A lysine near the N-terminus of the flagellar protein FliT, from Clostridium, stands out from a helical face of amides, acids and aliphatic side chains. FliT is the target, and the starting antibody Fv meets that lysine with aspartates from CDR-H2. All structures and binding outcomes here are computational estimates, not measurements.

Target: MLTLNKYLENFKDITVELTNKLKEEDYDAVDSLMEQRQNIIDNIDKLNYKKQDFTNICKELSLLEYNEELEKTIKEKRAVIKEELSKLVINKSANSSYNRKFYSNSVIFSKKI

Starting Fv: VH: QVQLVQSGAEVKKPGASVKVSCKASGYTSTFRLLSWVRQAPGQGLEWMGVIDYGNDTLYAQKLQGRVTMTTDTSTSTAYMELRSLRSDDTAVYYCARIYAFSLDVWGQGTTVTVSS VL: DIQMTQSPSSLSASVGDRVTITCRASEDVTFGVSWYQQKPGKAPKLLIYATNVLHTGVPSRFSGSGSGTDFTLTISSLQPEDFATYYCQQYGEEITFGQGTKLEIK

HC and LC mark the binder's heavy and light chains, and residues without a prefix belong to the target. Numbering is sequential along each chain, not by an antibody scheme. Each round mutates the reference, the best design so far.

## Round 1: both CDR3 loops

The mutations are HC I98→Y + HC F101→N + LC Y91→K + LC G92→I. HC F101 rests against N10, I14 and I40, and LC Y91 against L2; the other two only graze the target. Relative to the reference, this set greatly weakens the predicted association. No reliable pose emerges. Replacing aromatic rings with polar groups plausibly costs packing, but no mutation can be singled out.

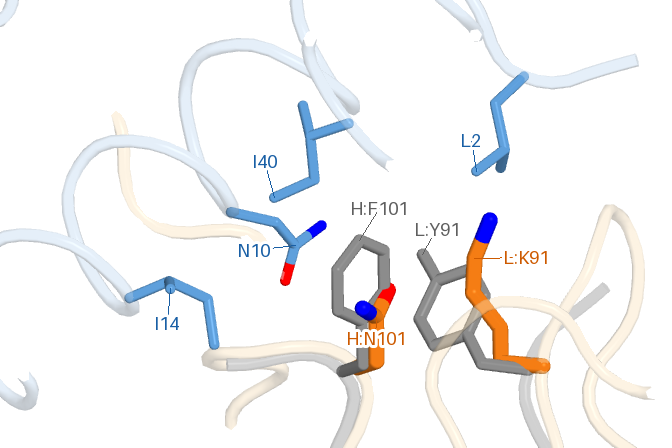
HC F101→N + LC Y91→K overlaid on the reference pose near L2, N10, I14 and I40, with old side chains gray, new ones orange and target residues blue. Dashes in these pictures mark polar contacts in a single prediction; the discussion ignores those that don't recur across predictions.

## Round 2: four loops

In HC D56→S + HC I98→V + LC F31→Y + LC N52→W, the outgoing aspartate pairs with K6, the phenylalanine covers Y7, N39 and I40, and the asparagine hydrogen-bonds to S32. The computed effect on binding is strongly unfavorable. The Fv cannot be placed confidently, so the lost charge and added bulk are only suspects.

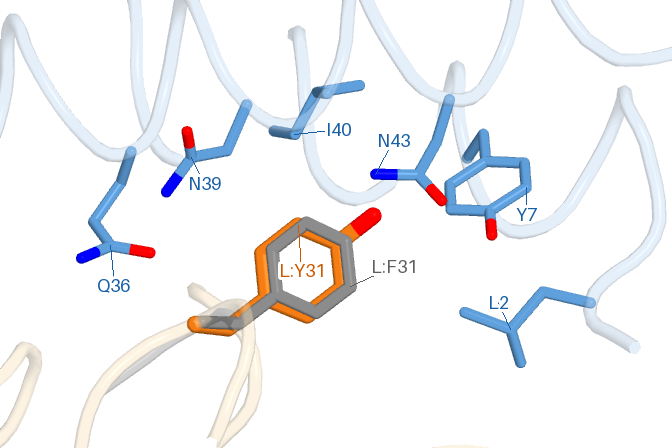
LC F31→Y overlaid on the reference pose beside Y7, N39 and I40.

## Round 3: CDR-H3, L1 and L2

HC F101→H + LC G32→N + LC N52→L + LC V53→L changes the ring at I40, a glycine skimming Q36, the partner of S32, and a valine against K21, A29 and L33. The set is predicted to be highly unfavorable for binding. Its pose is uncertain, though histidine is more polar than phenylalanine and leucine's side chain cannot hydrogen-bond.

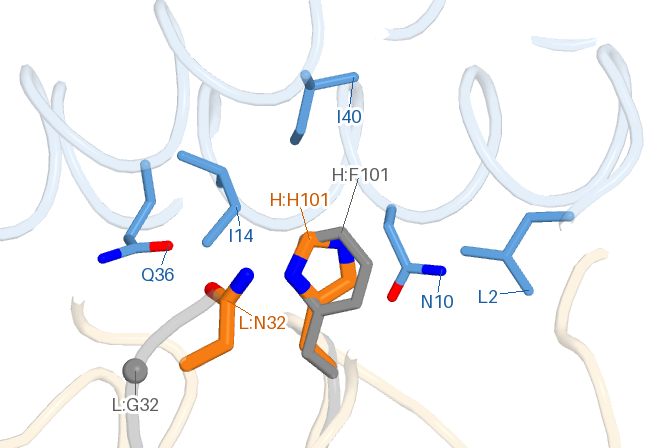
HC F101→H + LC G32→N on the reference pose, with N10, I14, Q36 and I40.

## Round 4: HC 99

HC Y99→D replaces a tyrosine that lies along D13 and E17 and hydrogen-bonds to the latter. The prediction flags it as probably far looser than the reference. No dependable pose results, and repulsion between the new carboxylate and those acids is a likely cause.

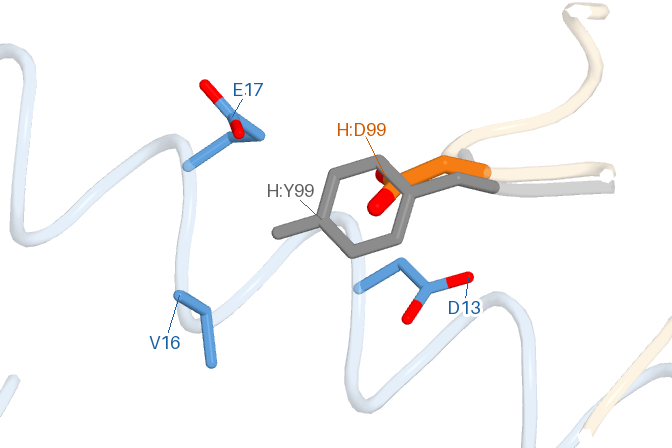
HC Y99→D beside D13, V16 and E17.

## Round 5: charged positions

Next is HC R32→K + HC D52→Y + HC D56→Y + LC E93→I. The arginine touches E9, the aspartates form salt bridges with K6, and the glutamate hydrogen-bonds to the M1 backbone. Computed for this set: much weaker binding. New contacts are unresolved, but removing the acids around the target's N-terminus may contribute.

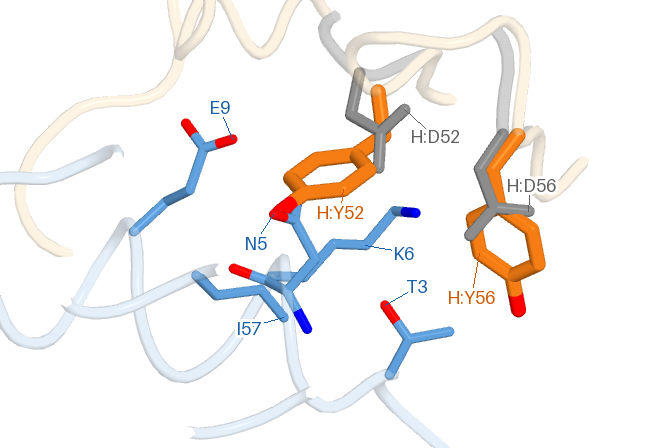
HC D52→Y + HC D56→Y on the reference pose near N5, K6 and E9.

## Round 6: CDR-H1, H2 and L1

HC R32→I + HC D52→T + LC F31→Y + LC G32→E alters, in order, the neighbors of E9, K6, Y7 and Q36. Here the mutations sharply lower predicted binding. Without a trustworthy pose, contacts cannot explain the drop. The starting Fv remains the reference.

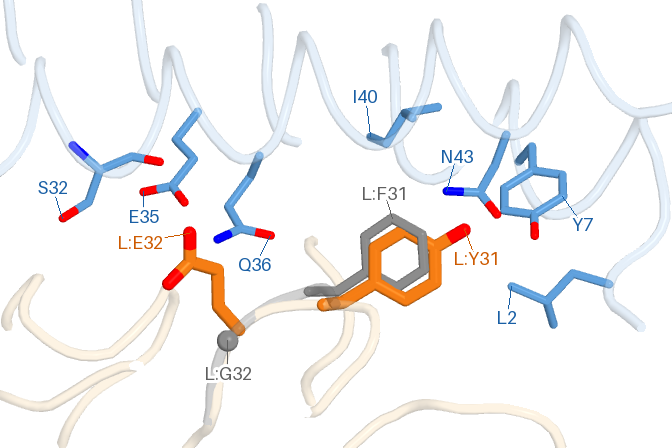
LC F31→Y + LC G32→E on the reference pose near Y7, E35, Q36 and I40.

## Round 7: LC 91

LC Y91→W enlarges a CDR-L3 ring that leans on L2. Relative to the reference, it strengthens the modelled association and is carried forward. The indole lies against K6, which HC L33 no longer touches. Backbone hydrogen bonds also appear from LC G92 to K6 and from HC A100 to N10. The broader ring probably covers the long lysine side chain better and helps seat both CDR3 loops.

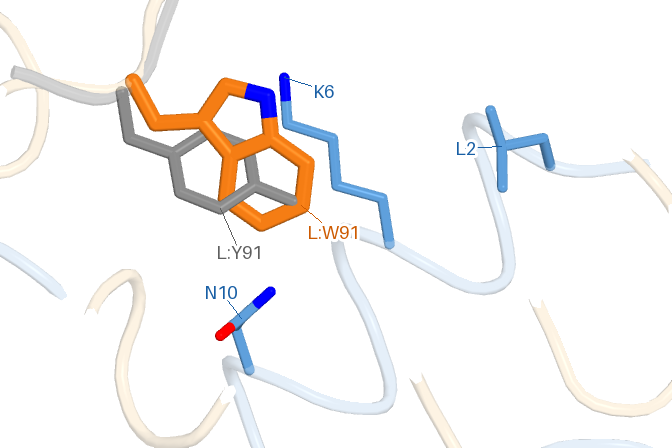
LC Y91→W with L2, K6 and N10.

## Round 8: loops and framework

In HC L33→S + HC F101→Q + LC G32→L + LC Y49→R, the outgoing leucine touches E9, the phenylalanine N10 and I40, and the glycine just reaches Q36. The framework tyrosine hydrogen-bonds to E17. The predicted effect on binding is very unfavorable. No clear pose is found; losing so much nonpolar surface at once may be responsible.

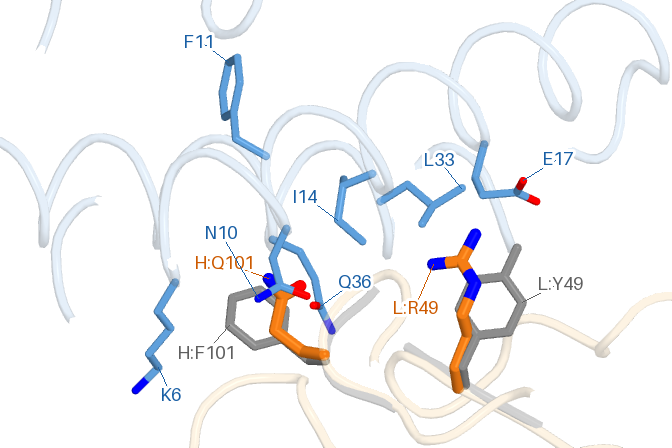
HC F101→Q + LC Y49→R on the reference pose near N10, I14 and E17.

## Round 9: LC 29

LC V29→I lengthens a CDR-L1 residue that has no lasting contact with the target. It is predicted to be roughly neutral for binding and is not kept. Isoleucine makes no consistent contact either, which probably explains the result.

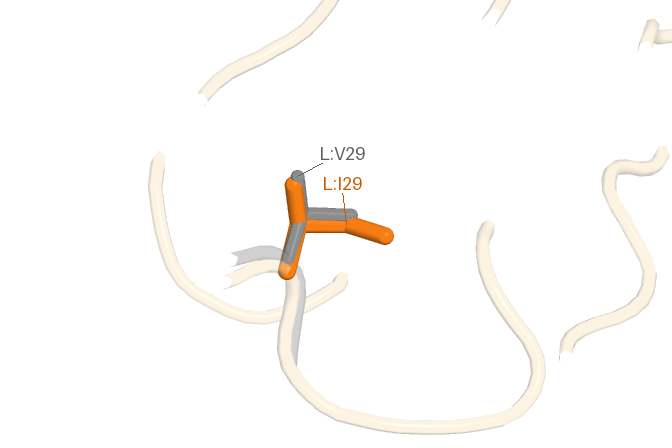
LC V29→I, with no target residue near enough to draw.

## Round 10: CDR-H2, H3 and L3

The set is HC Y53→K + HC Y99→F + LC G92→D + LC I95→M. In the reference, the tyrosines hydrogen-bond to E60 and E17 respectively, the glycine backbone bonds to K6, and the isoleucine has no regular target partner. The prediction flags this variant as probably tighter, and it becomes the reference.

HC K53 now forms a salt bridge with E60. HC F99 still covers D13 and E17 without the hydrogen bond, LC D92 keeps the backbone bond, and LC M95 stays out of contact. LC F31 loses a backbone bond to Q36. The new charge pair is a plausible source of the gain, but it is not tested alone.

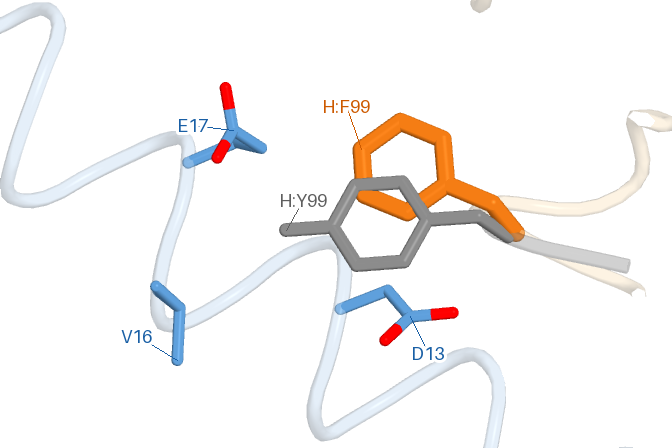
HC Y99→F beside D13, V16 and E17.

## Round 11: CDR-H1, H3 and L2

This round tries HC R32→S + HC L33→T + HC F99→I + LC A50→L. By now HC R32 pairs with E9 and E60, bonds to N5 and touches L61. HC L33 meets E9, HC F99 spans D13 and E17, and LC A50 brushes S32, L33 and Q36. Computed for this set: far weaker binding.

HC S32 disengages, HC I99 reaches only D13, and the bridge from HC K53 to E60 disappears, along with some packing elsewhere. HC T33 bonds to E9 and LC L50 meets I14 and Q36, apparently too little to compensate.

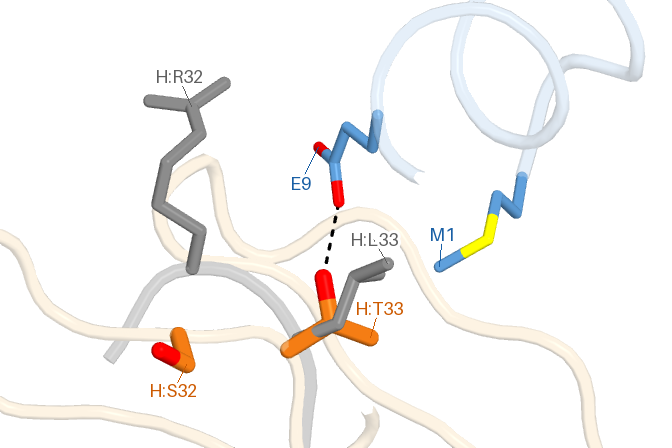
HC R32→S + HC L33→T near M1 and E9, with the reference overlaid on the new pose.

## Round 12: LC 91 again

LC W91→R replaces the indole lying against K6. Here the mutation lowers predicted binding steeply. The arginine hydrogen-bonds to Q36 instead, and nearby packing shifts, with LC F31 leaving N43. A cation is probably a poor substitute for an aromatic face beside a lysine.

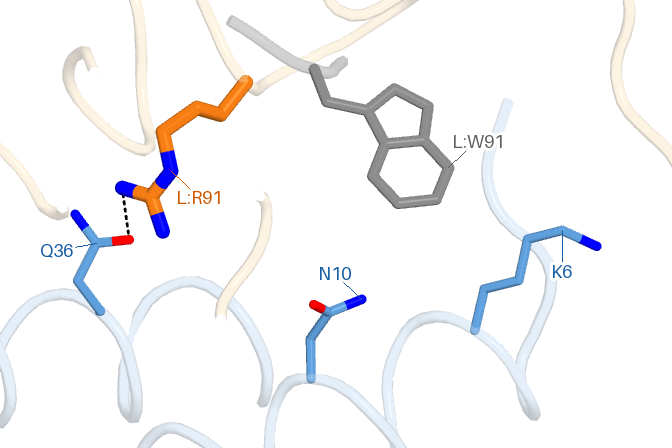
LC W91→R with K6, N10 and Q36.

## Round 13: HC 99 again

HC F99→V puts a small branched side chain in place of the ring across D13 and E17. Relative to the reference, it weakens the computed association. Valine touches only D13, while HC R32 loses its bridge to E60 and sits near the like-charged K12. Valine seems too short to span the helical turn between D13 and E17.

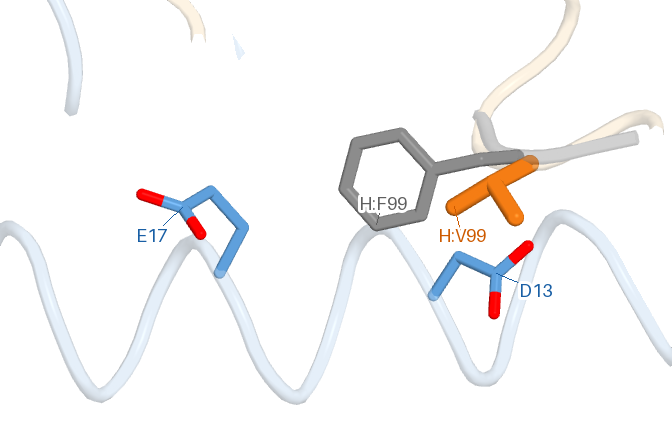
HC F99→V beside D13 and E17.

## Round 14: aromatic substitutions

HC R32→W + HC K53→Y + HC F101→Y + LC T30→Y replaces the cations at E60, the ring at N10 and I40, and a threonine against N39. The expected effect on binding is strongly unfavorable. The complex has no convincing pose, so lost salt bridges and crowding remain conjecture.

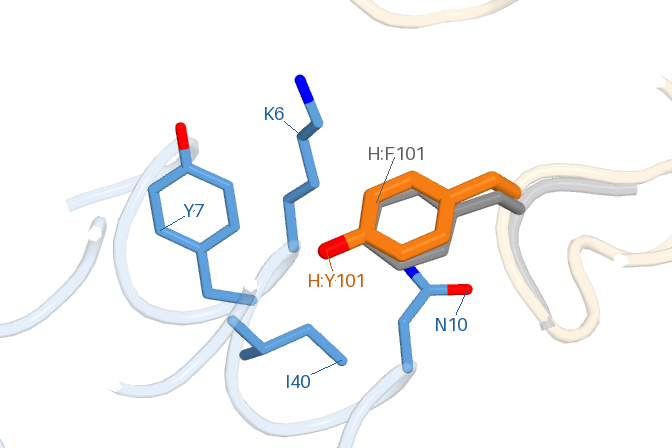
HC F101→Y on the reference pose near K6, Y7, N10 and I40.

## Round 15: HC 99 and the light chain

HC F99→Y + LC T30→I + LC F31→R + LC V53→I restores the tyrosine by E17. LC T30 touches N39, LC F31 covers Y7, N39, I40 and N43, and LC V53 meets A29 and L33. The set is predicted to be very unfavorable for binding, and its placement is unreliable. Earlier references tolerate HC Y99, which suggests the trouble lies among the LC mutations, perhaps the arginine.

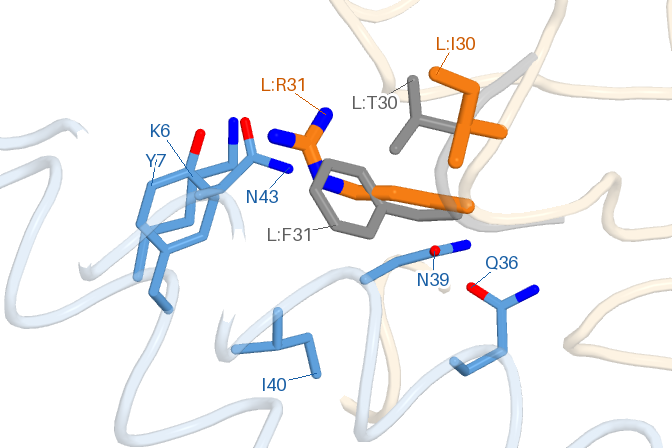
LC F31→R + LC T30→I on the reference pose near Y7, N39, I40 and N43.

## The resulting design and what FliT wants

The best design comes from round 10 and is predicted to bind far better than the start. It carries HC Y53→K + HC Y99→F + LC Y91→W + LC G92→D + LC I95→M.

Final Fv: VH: QVQLVQSGAEVKKPGASVKVSCKASGYTSTFRLLSWVRQAPGQGLEWMGVIDKGNDTLYAQKLQGRVTMTTDTSTSTAYMELRSLRSDDTAVYYCARIFAFSLDVWGQGTTVTVSS VL: DIQMTQSPSSLSASVGDRVTITCRASEDVTFGVSWYQQKPGKAPKLLIYATNVLHTGVPSRFSGSGSGTDFTLTISSLQPEDFATYYCQQWDEEMTFGQGTKLEIK

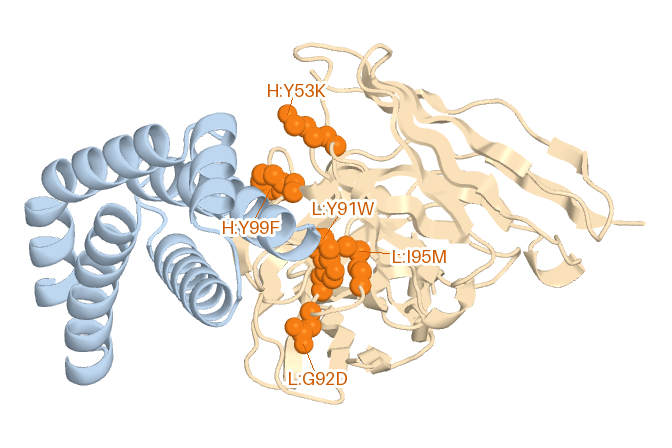
The final complex, with the target pale blue, the binder pale orange and side chains that differ from the start as orange spheres.

The predictions favor aromatic faces laid over the target's charged side chains: tryptophan at LC 91 against K6, and a ring at HC 99 across D13 and E17. Single mutations support both. Less directly, they favor cations at HC 32 and HC 53 for the E9 and E60 patch, and phenylalanines at HC 101 and LC 31 around N10, Y7 and I40. Hydrogen bonds from the CDR-H3 backbone to N10 and D13, HC D52 to N5, LC Y49 to E17 and LC N52 to S32 round out the modelled interface.

They disfavor an acid or a short aliphatic residue at HC 99, a cation at LC 91, and sets of mutations that strip several established rings or charge pairs at once.